# Substitutions in an antibody Fv against an archaeal cofactor biosynthesis protein

The target was a dinitrogenase iron-molybdenum cofactor biosynthesis protein from Candidatus Woesearchaeota, possibly a single domain of it. The site lay mostly on helices, with neighbouring loops and a little strand, and mixed charged residues with hydrophobic ones.

Target sequence: MKVVVSAKSNDIKSEVDPRFGRCRYFIIAHIENKVITSIEIIENTAKELEHGAGTKAAEIVAETGAKVLITGRLGPNAIEALSHFGIQAYSATCDINSAIKDFIDEKLKRI

Starting antibody Fv: VH: QVQLVQSGAELKKPGSSVKVSCKASGYTLTDGMMNWVKQAPGQGLEWIGRIVPASGITHYNQDFKDKATLTVDKSTNTAYMELSSLRSEDTAVYYCARSRHLSLADWGQGTLVTVSS VL: DIQMTQSPSTLSASVGDRVTITCKASENIGIYLSWYQQKPGKAPKLLIYGASKLQTGVPSRFSGSGSGTDFTLTISSLQPDDFATYYCGQNSLLSDTFGQGTKVEVK

Nothing was measured in a lab: every structure and outcome here was computed. Each step altered the best design so far, called the template. Antibody residues are marked HC (heavy chain) or LC (light chain) and numbered sequentially along each chain, not by an antibody scheme. Residues without a chain label belong to the target.

## Step 1: HC A54W and H59W

By the model's reckoning, the variant with HC A54W and H59W was a weaker binder than the template. In CDR-H2, HC Ala54 had rested against Lys67 and made a backbone hydrogen bond to it. Tryptophan reached Ala62 and Gly65 as well, but the bond disappeared. HC Trp59 touched His84 without the histidine's hydrogen bond to that residue's backbone or its contact with Phe85.

HC Val52 gained contact with Phe85, and HC Lys74 no longer sat near the like-charged Lys67. Even so, two bulky rings may have been too much for this loop. The starting design remained the template.

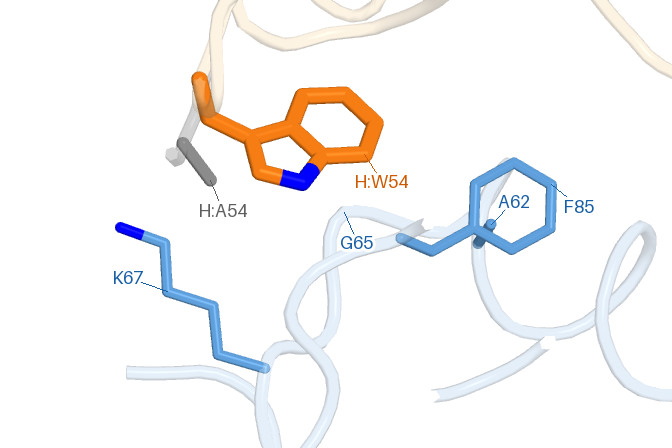
HC A54W is shown with the old side chain in gray, the new one in orange, and target residues Ala62, Gly65, Lys67 and Phe85 in blue. Here and below, any dashes link polar atoms that lie close in one sampled model; the text counts only contacts that most of the models share.

## Step 2: LC I29V, I31N, S92D and L93I

The predicted interface for LC I29V, I31N, S92D and L93I was far worse than the template's, and the variant could not be placed with confidence. Of the four original residues, only LC Leu93 in CDR-L3 had been well engaged, lying against Glu59, Glu63 and Phe85 and bonding to Glu59 through its backbone. Isoleucine branches closer to the backbone and may have fitted poorly, while LC Asp92 would have brought negative charge near Glu59. All four were dropped.

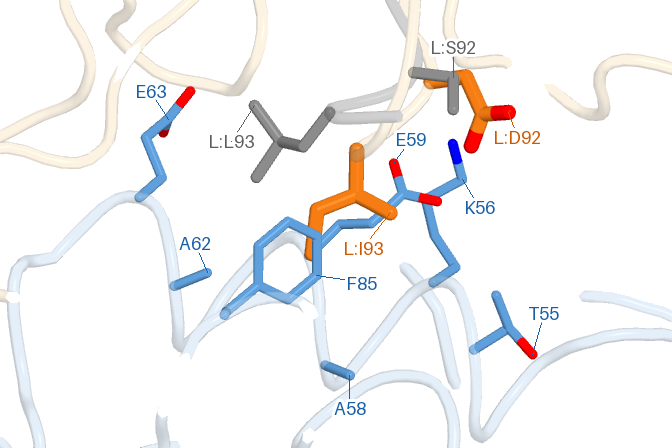
LC L93I and S92D are overlaid on the template's pose near Lys56, Glu59, Glu63 and Phe85.

## Step 3: HC I57E with LC Y32W, N91H and S92D

HC I57E with LC Y32W, N91H and S92D was a probable large impairment, and the set was discarded. No reliable pose emerged. LC Tyr32 in CDR-L1 had hydrogen-bonded to Thr45 and Ala46 while nestling against Thr45, Leu49 and Lys56, and tryptophan is larger and lacks its hydroxyl. HC I57E put a charge where a hydrocarbon had met His84 and Phe85. Either could have hurt, as could the two substitutions beside Lys56 and Glu59.

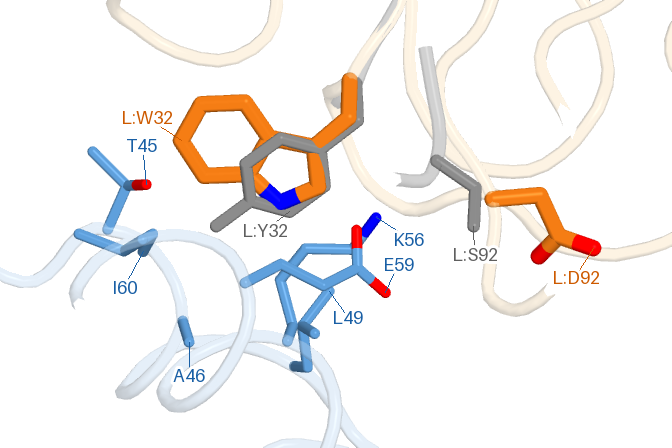
LC Y32W and S92D are superimposed on the template's pose beside Thr45, Ala46, Leu49, Lys56 and Glu59.

## Step 4: HC D31G and LC L94E

The model judged the variant with HC D31G and LC L94E a weaker binder, so the template stood. HC Asp31 in CDR-H1 had formed a salt bridge with Lys2, which glycine only brushed. LC Leu94 had covered His84 and Phe85, whereas glutamate found no lasting partner. Losing both an ion pair and a hydrophobic contact plausibly outweighed the new packing of HC His59 against His84.

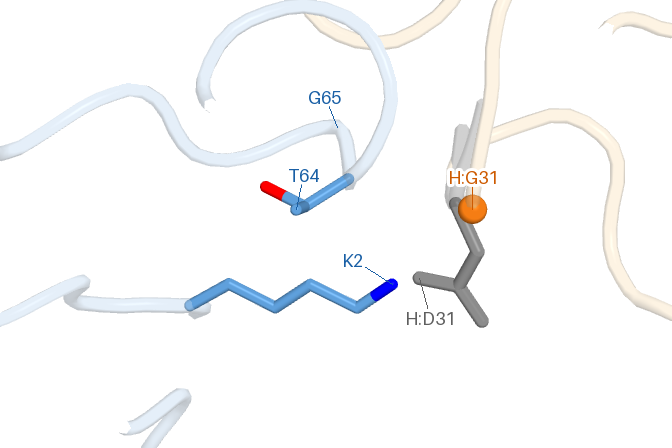
HC D31G is shown beside Lys2, Thr64 and Gly65.

## Step 5: HC S99Y and R100K

With HC S99Y and R100K, the computed interface was much poorer than the template's, and neither was kept. In CDR-H3, HC Ser99 had sat against Glu63, which HC Arg100 only grazed. The variant had no trustworthy pose to inspect. Arginine to lysine preserves charge, so a rigid ring crowding Glu63 seemed the likelier cause.

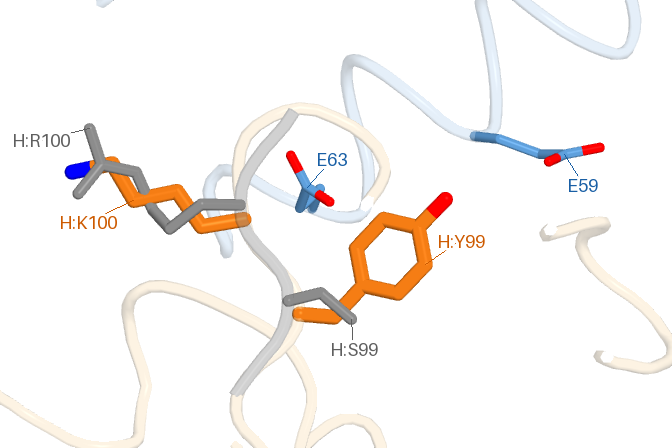
HC S99Y and R100K are laid onto the template's pose near Glu59 and Glu63.

## Step 6: HC M33L and LC L94Y

HC M33L with LC L94Y was a probable improvement, and this variant became the template. HC Met33 had touched Ala62 and Phe85, while leucine touched Ala62 and Glu63. LC Tyr94 kept the contact with His84 but gave up Phe85, and HC Ile57 left both rings.

These contacts did not explain the gain. Leucine's lower flexibility or tyrosine's ring beside His84 may have helped, but their effects could not be separated.

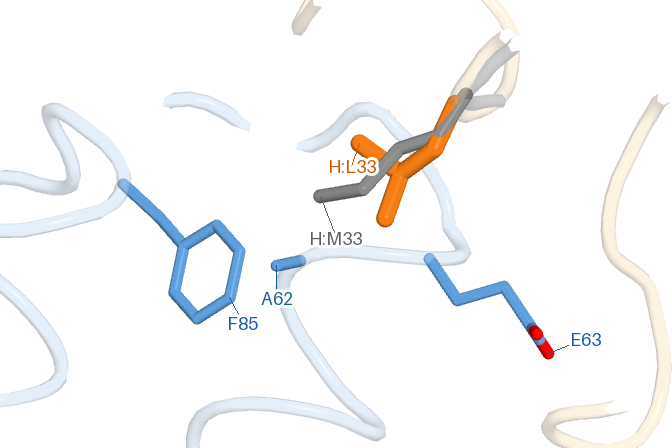
HC M33L is shown among Ala62, Glu63 and Phe85.

## Step 7: HC L33M and S99T

By the model's reckoning, HC L33M with S99T gave a much weaker binder, and both were set aside. The restored methionine traded Ala62 for Phe85, and HC Ile57 also returned to Phe85. In this template HC Ser99 had hydrogen-bonded to Glu63, but threonine merely leaned on it. Its extra methyl group may have turned the hydroxyl away, although the reversion to methionine could also have contributed.

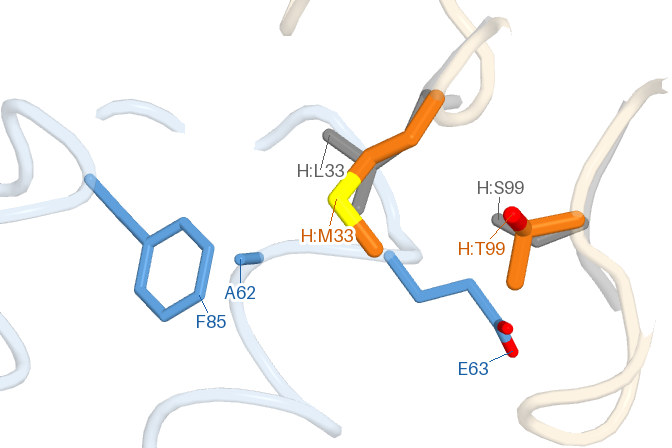
HC L33M and S99T are shown with Ala62, Glu63 and Phe85.

## Step 8: HC L102T and LC Y32F

The modelled interface for HC L102T with LC Y32F fell far below the template's, so the pair went no further. HC Leu102 in CDR-H3 had spanned Lys56, Glu59, Ile60 and Glu63. The shorter, polar threonine retained only the backbone hydrogen bond to Glu63. LC Phe32 filled much the same space as tyrosine but made none of its hydrogen bonds to Thr45 and Ala46.

HC His59 and LC Leu93 also lost hydrogen bonds. Two anchors appeared to have loosened at once, and added CDR-H2 packing around Phe85 did not compensate.

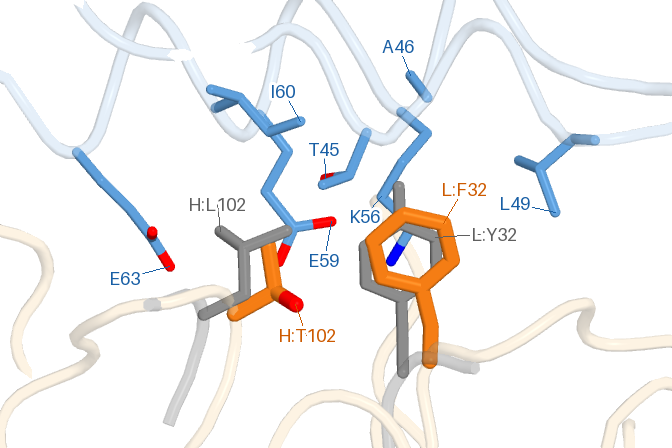
LC Y32F and HC L102T are shown against Thr45, Ala46, Leu49, Lys56, Glu59, Ile60 and Glu63.

## Step 9: HC L33S and V52Y

On this target, HC L33S with V52Y was a predicted large setback, leaving the template unchanged. Serine gave up leucine's packing against Ala62 and Glu63. HC Tyr52 reached Ala62 and Phe85, where valine had only skimmed Phe85. Nearby, HC Gly32 gained a backbone bond to Glu63, but HC Ala54 shifted from Lys67 to Gly65 and HC His59 lost its bond to the His84 backbone. A ring arriving from the neighbouring loop was apparently no replacement for the leucine.

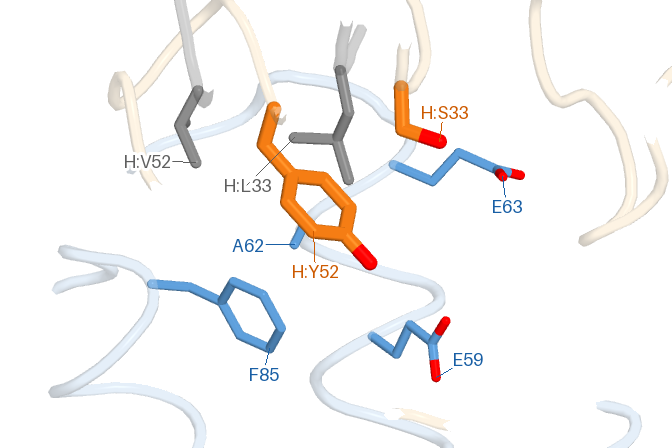
HC V52Y and L33S are shown near Glu59, Ala62, Glu63 and Phe85.

## Step 10: HC S99Y and H101K with LC I31T and Y32K

The model rated the variant with HC S99Y and H101K plus LC I31T and Y32K a far weaker binder, and it was not retained. Its pose was too uncertain to read. HC Ser99 and the backbone of HC His101 had both bonded to Glu63, while LC Ile31 had no stable contact. Lysine at LC position 32 removed the ring and hydroxyl and would have placed positive charge near Lys56, a plausible liability alongside HC Tyr99.

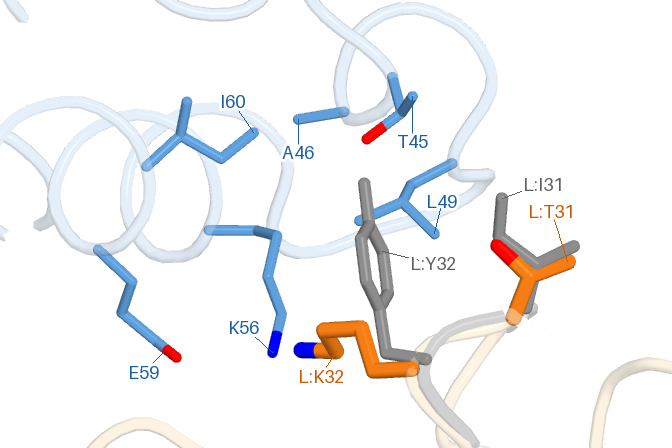
LC Y32K and I31T are overlaid on the template's pose near Thr45, Ala46, Leu49 and Lys56.

## Step 11: HC S55T, H59N and R100K with LC S92G

The predicted interface for HC S55T, H59N and R100K with LC S92G was better than the template's, and all four were carried forward. HC Thr55 settled against Lys67, whereas serine had only brushed Phe85. HC Lys100 gained a backbone hydrogen bond to Glu63. HC Asn59 still touched His84 but gave up the histidine's hydrogen bonds and its Phe85 contact.

LC Gly92 had little contact itself, yet LC Leu93 now bonded to His84 through its backbone and LC Tyr94 bonded to Glu80. Glycine's flexibility may have let CDR-L3 settle, though no single substitution could be credited.

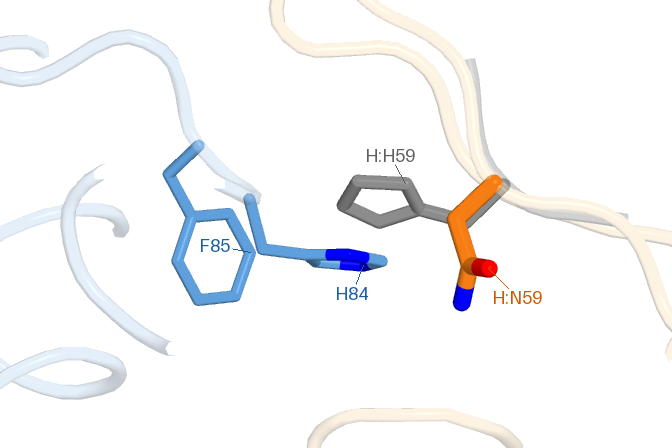
HC H59N is shown next to His84 and Phe85.

## Step 12: HC T30N and LC N91P

HC T30N with LC N91P was a probable wash, and the template was kept. HC position 30 only grazed Gly65 with either side chain. LC Asn91 had made a backbone hydrogen bond to Lys56, which was absent with proline. HC Asn59 gained hydrogen bonds to His84 and HC Ile57 regained Phe85, so small gains and losses may have cancelled.

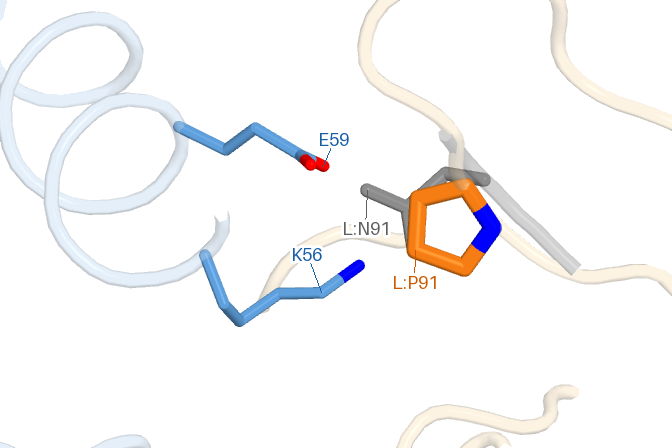
LC N91P is shown near Lys56 and Glu59.

## Step 13: HC L33M, N59H and S99Y with LC Y94N

By the model's reckoning, HC L33M, N59H and S99Y with LC Y94N made a much weaker binder, and none was adopted. LC Tyr94 had bonded to Glu80 and rested on His84, a reach that the shorter asparagine would struggle to match. Two substitutions restored starting residues, beside Ala62 and His84. Like both earlier variants with HC Tyr99, this one had no dependable pose, which cast suspicion on that ring without isolating it.

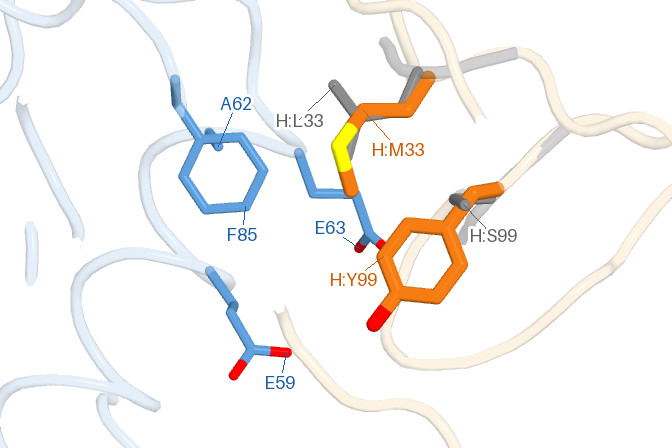
HC L33M and S99Y are superimposed on the template's pose near Glu59, Ala62, Glu63 and Phe85.

## Step 14: HC S103R and LC Y32L

For HC S103R with LC Y32L, the computed interface was far worse, and the template stayed. HC Ser103 had lain at the fringe of Glu63, but arginine found no steady partner despite its opposite charge. LC Leu32 held on to Leu49 and Lys56 while losing Thr45 and Ala46. The salt bridge from HC Asp31 to Lys2 also broke. As with phenylalanine, hydrophobic packing alone seemed unable to replace the tyrosine's hydrogen bonds.

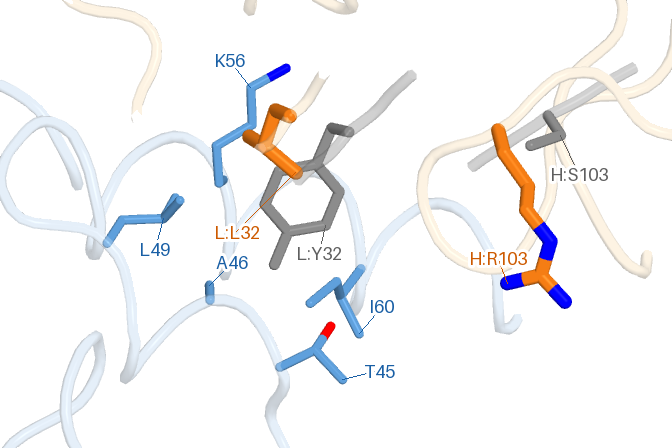
LC Y32L and HC S103R are shown with Thr45, Ala46, Leu49, Lys56 and Ile60.

## Step 15: HC R50E, N59D, H101Y and L102F

HC R50E, N59D, H101Y and L102F together were a probable severe impairment and were abandoned. The model could not settle on a pose. The first two would have added negative charge near His84 and Phe85. The others put larger rings where HC His101 and Leu102 had both bonded to Glu63 through their backbones. Crowding against the target's helix was one possible cause.

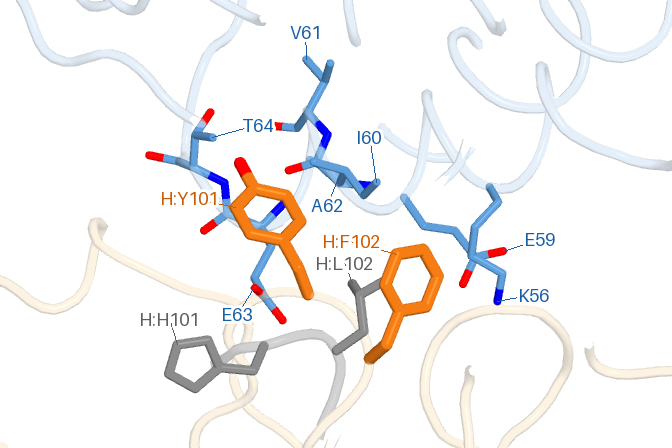
HC L102F and H101Y are laid onto the template's pose along Lys56, Glu59, Ile60 and Glu63.

## Step 16: HC S99R and LC N91V

The model ranked the variant with HC S99R and LC N91V a stronger binder, making it the new template. HC Ser99 had touched only Glu63, while arginine lay against both Glu59 and Glu63 and formed salt bridges with each. A long, flexible cation suits two acids one helical turn apart, and can bend where tyrosine cannot.

LC Val91 lost the backbone bond to Lys56, and HC Ala54 and Lys100 lost theirs to Lys67 and Glu63. HC Asn59 left His84. Meanwhile, HC Leu33 reached Phe85, and HC Thr55 bonded to the Phe85 backbone and touched Gly86. The salt bridges were the likeliest source of the gain, though arginine was never tried alone.

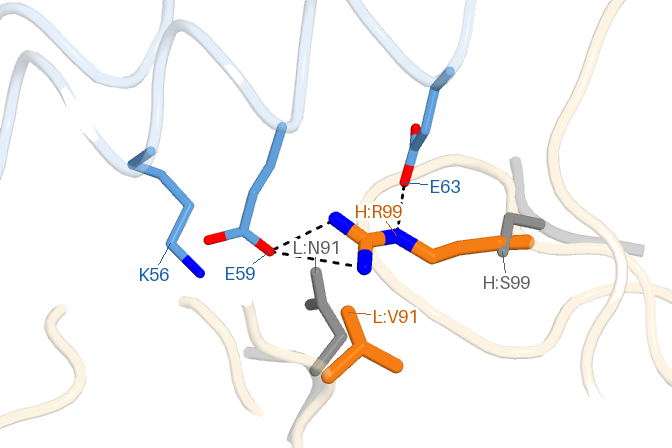
HC S99R and LC N91V are shown with Lys56, Glu59 and Glu63.

## Step 17: HC N59H and LC G30D

The predicted interface for HC N59H with LC G30D was about equal to the template's, so neither was taken up. Histidine restored hydrogen bonds to His84 and packing against His84 and Phe85, where asparagine had no lasting contact. LC Asp30 touched Leu49 more fully than glycine had. However, HC Leu33, Val52 and Thr55 all lost interactions with Phe85, suggesting an exchange of contacts with no net benefit.

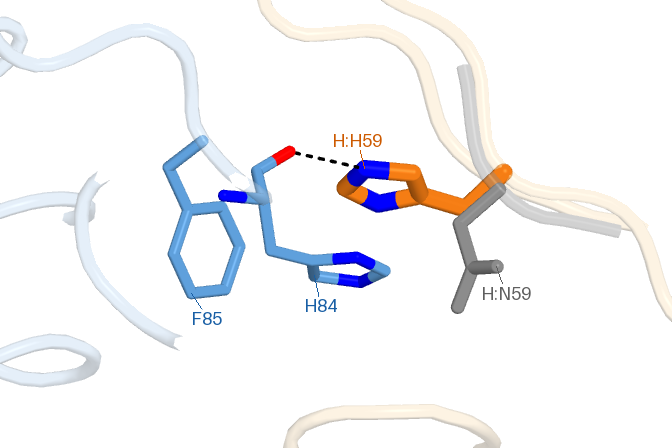
HC N59H is shown beside His84 and Phe85.

## Step 18: HC G32Y, L33T, T55K and L102Y

HC G32Y, L33T, T55K and L102Y amounted to a predicted large impairment, with no credible pose, and were rejected. Both leucines had packed broadly against the helix carrying Glu63. Threonine offered less hydrophobic surface at HC position 33, and tyrosine added bulk at HC position 102. HC Tyr32 may have crowded Glu63 and Gly65, while HC Lys55 would have faced the like-charged Lys67. Any of these could have contributed.

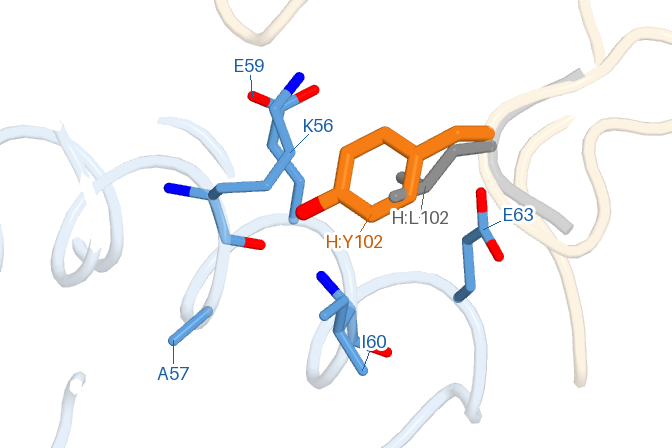
HC L102Y is overlaid on the template's pose near Lys56, Glu59, Ile60 and Glu63.

## The resulting design

The best design came from step 16. It carried HC M33L, S55T, H59N, S99R and R100K with LC N91V, S92G and L94Y. Its modelled interface was confident and far better than that of the starting design.

Final antibody Fv: VH: QVQLVQSGAELKKPGSSVKVSCKASGYTLTDGLMNWVKQAPGQGLEWIGRIVPATGITNYNQDFKDKATLTVDKSTNTAYMELSSLRSEDTAVYYCARRKHLSLADWGQGTLVTVSS VL: DIQMTQSPSTLSASVGDRVTITCKASENIGIYLSWYQQKPGKAPKLLIYGASKLQTGVPSRFSGSGSGTDFTLTISSLQPDDFATYYCGQVGLYSDTFGQGTKVEVK

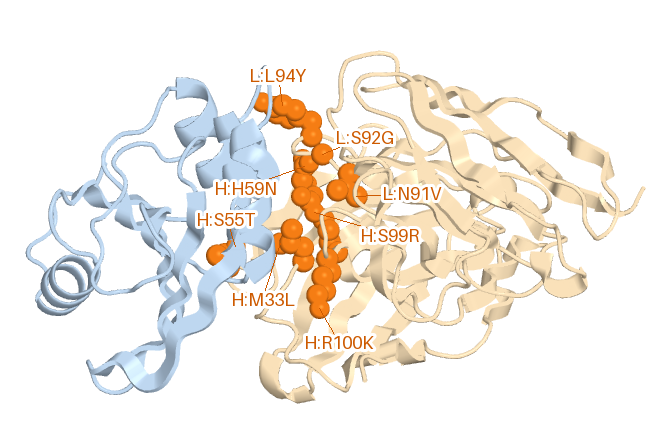
The final complex is shown with the target in pale blue, the antibody in pale orange, and side chains that differ from the start as orange spheres.

## What this target wants from a binder

The predictions favored a firm hold on the helix bearing Lys56, Glu59, Ile60 and Glu63. That meant a long cation, HC Arg99, between the two acids, a medium aliphatic side chain, HC Leu102, along the helix, and backbone hydrogen bonds to Glu63 from HC positions 101 and 102. Leucines at HC position 33 and LC position 93 linked this helix to Phe85.

Around that centre, the models favored tyrosines able both to pack and to hydrogen-bond: LC Tyr32 at Thr45, Ala46 and Leu49, and LC Tyr94 at Glu80 and His84. An acid at HC position 31 paired with Lys2, and small residues at HC positions 54 and 55 fitted beside Lys67. HC positions 30 and 59 and LC positions 30 and 91 tolerated some change.

The predictions disfavored tyrosine at HC position 99, smaller polar or aromatic replacements for HC Leu102, small polar residues at HC position 33, and every replacement tried for LC Tyr32. Variants with an acid at LC position 92 or 94 also fared worse. Because substitutions always came in groups, these preferences remain inferences about each position.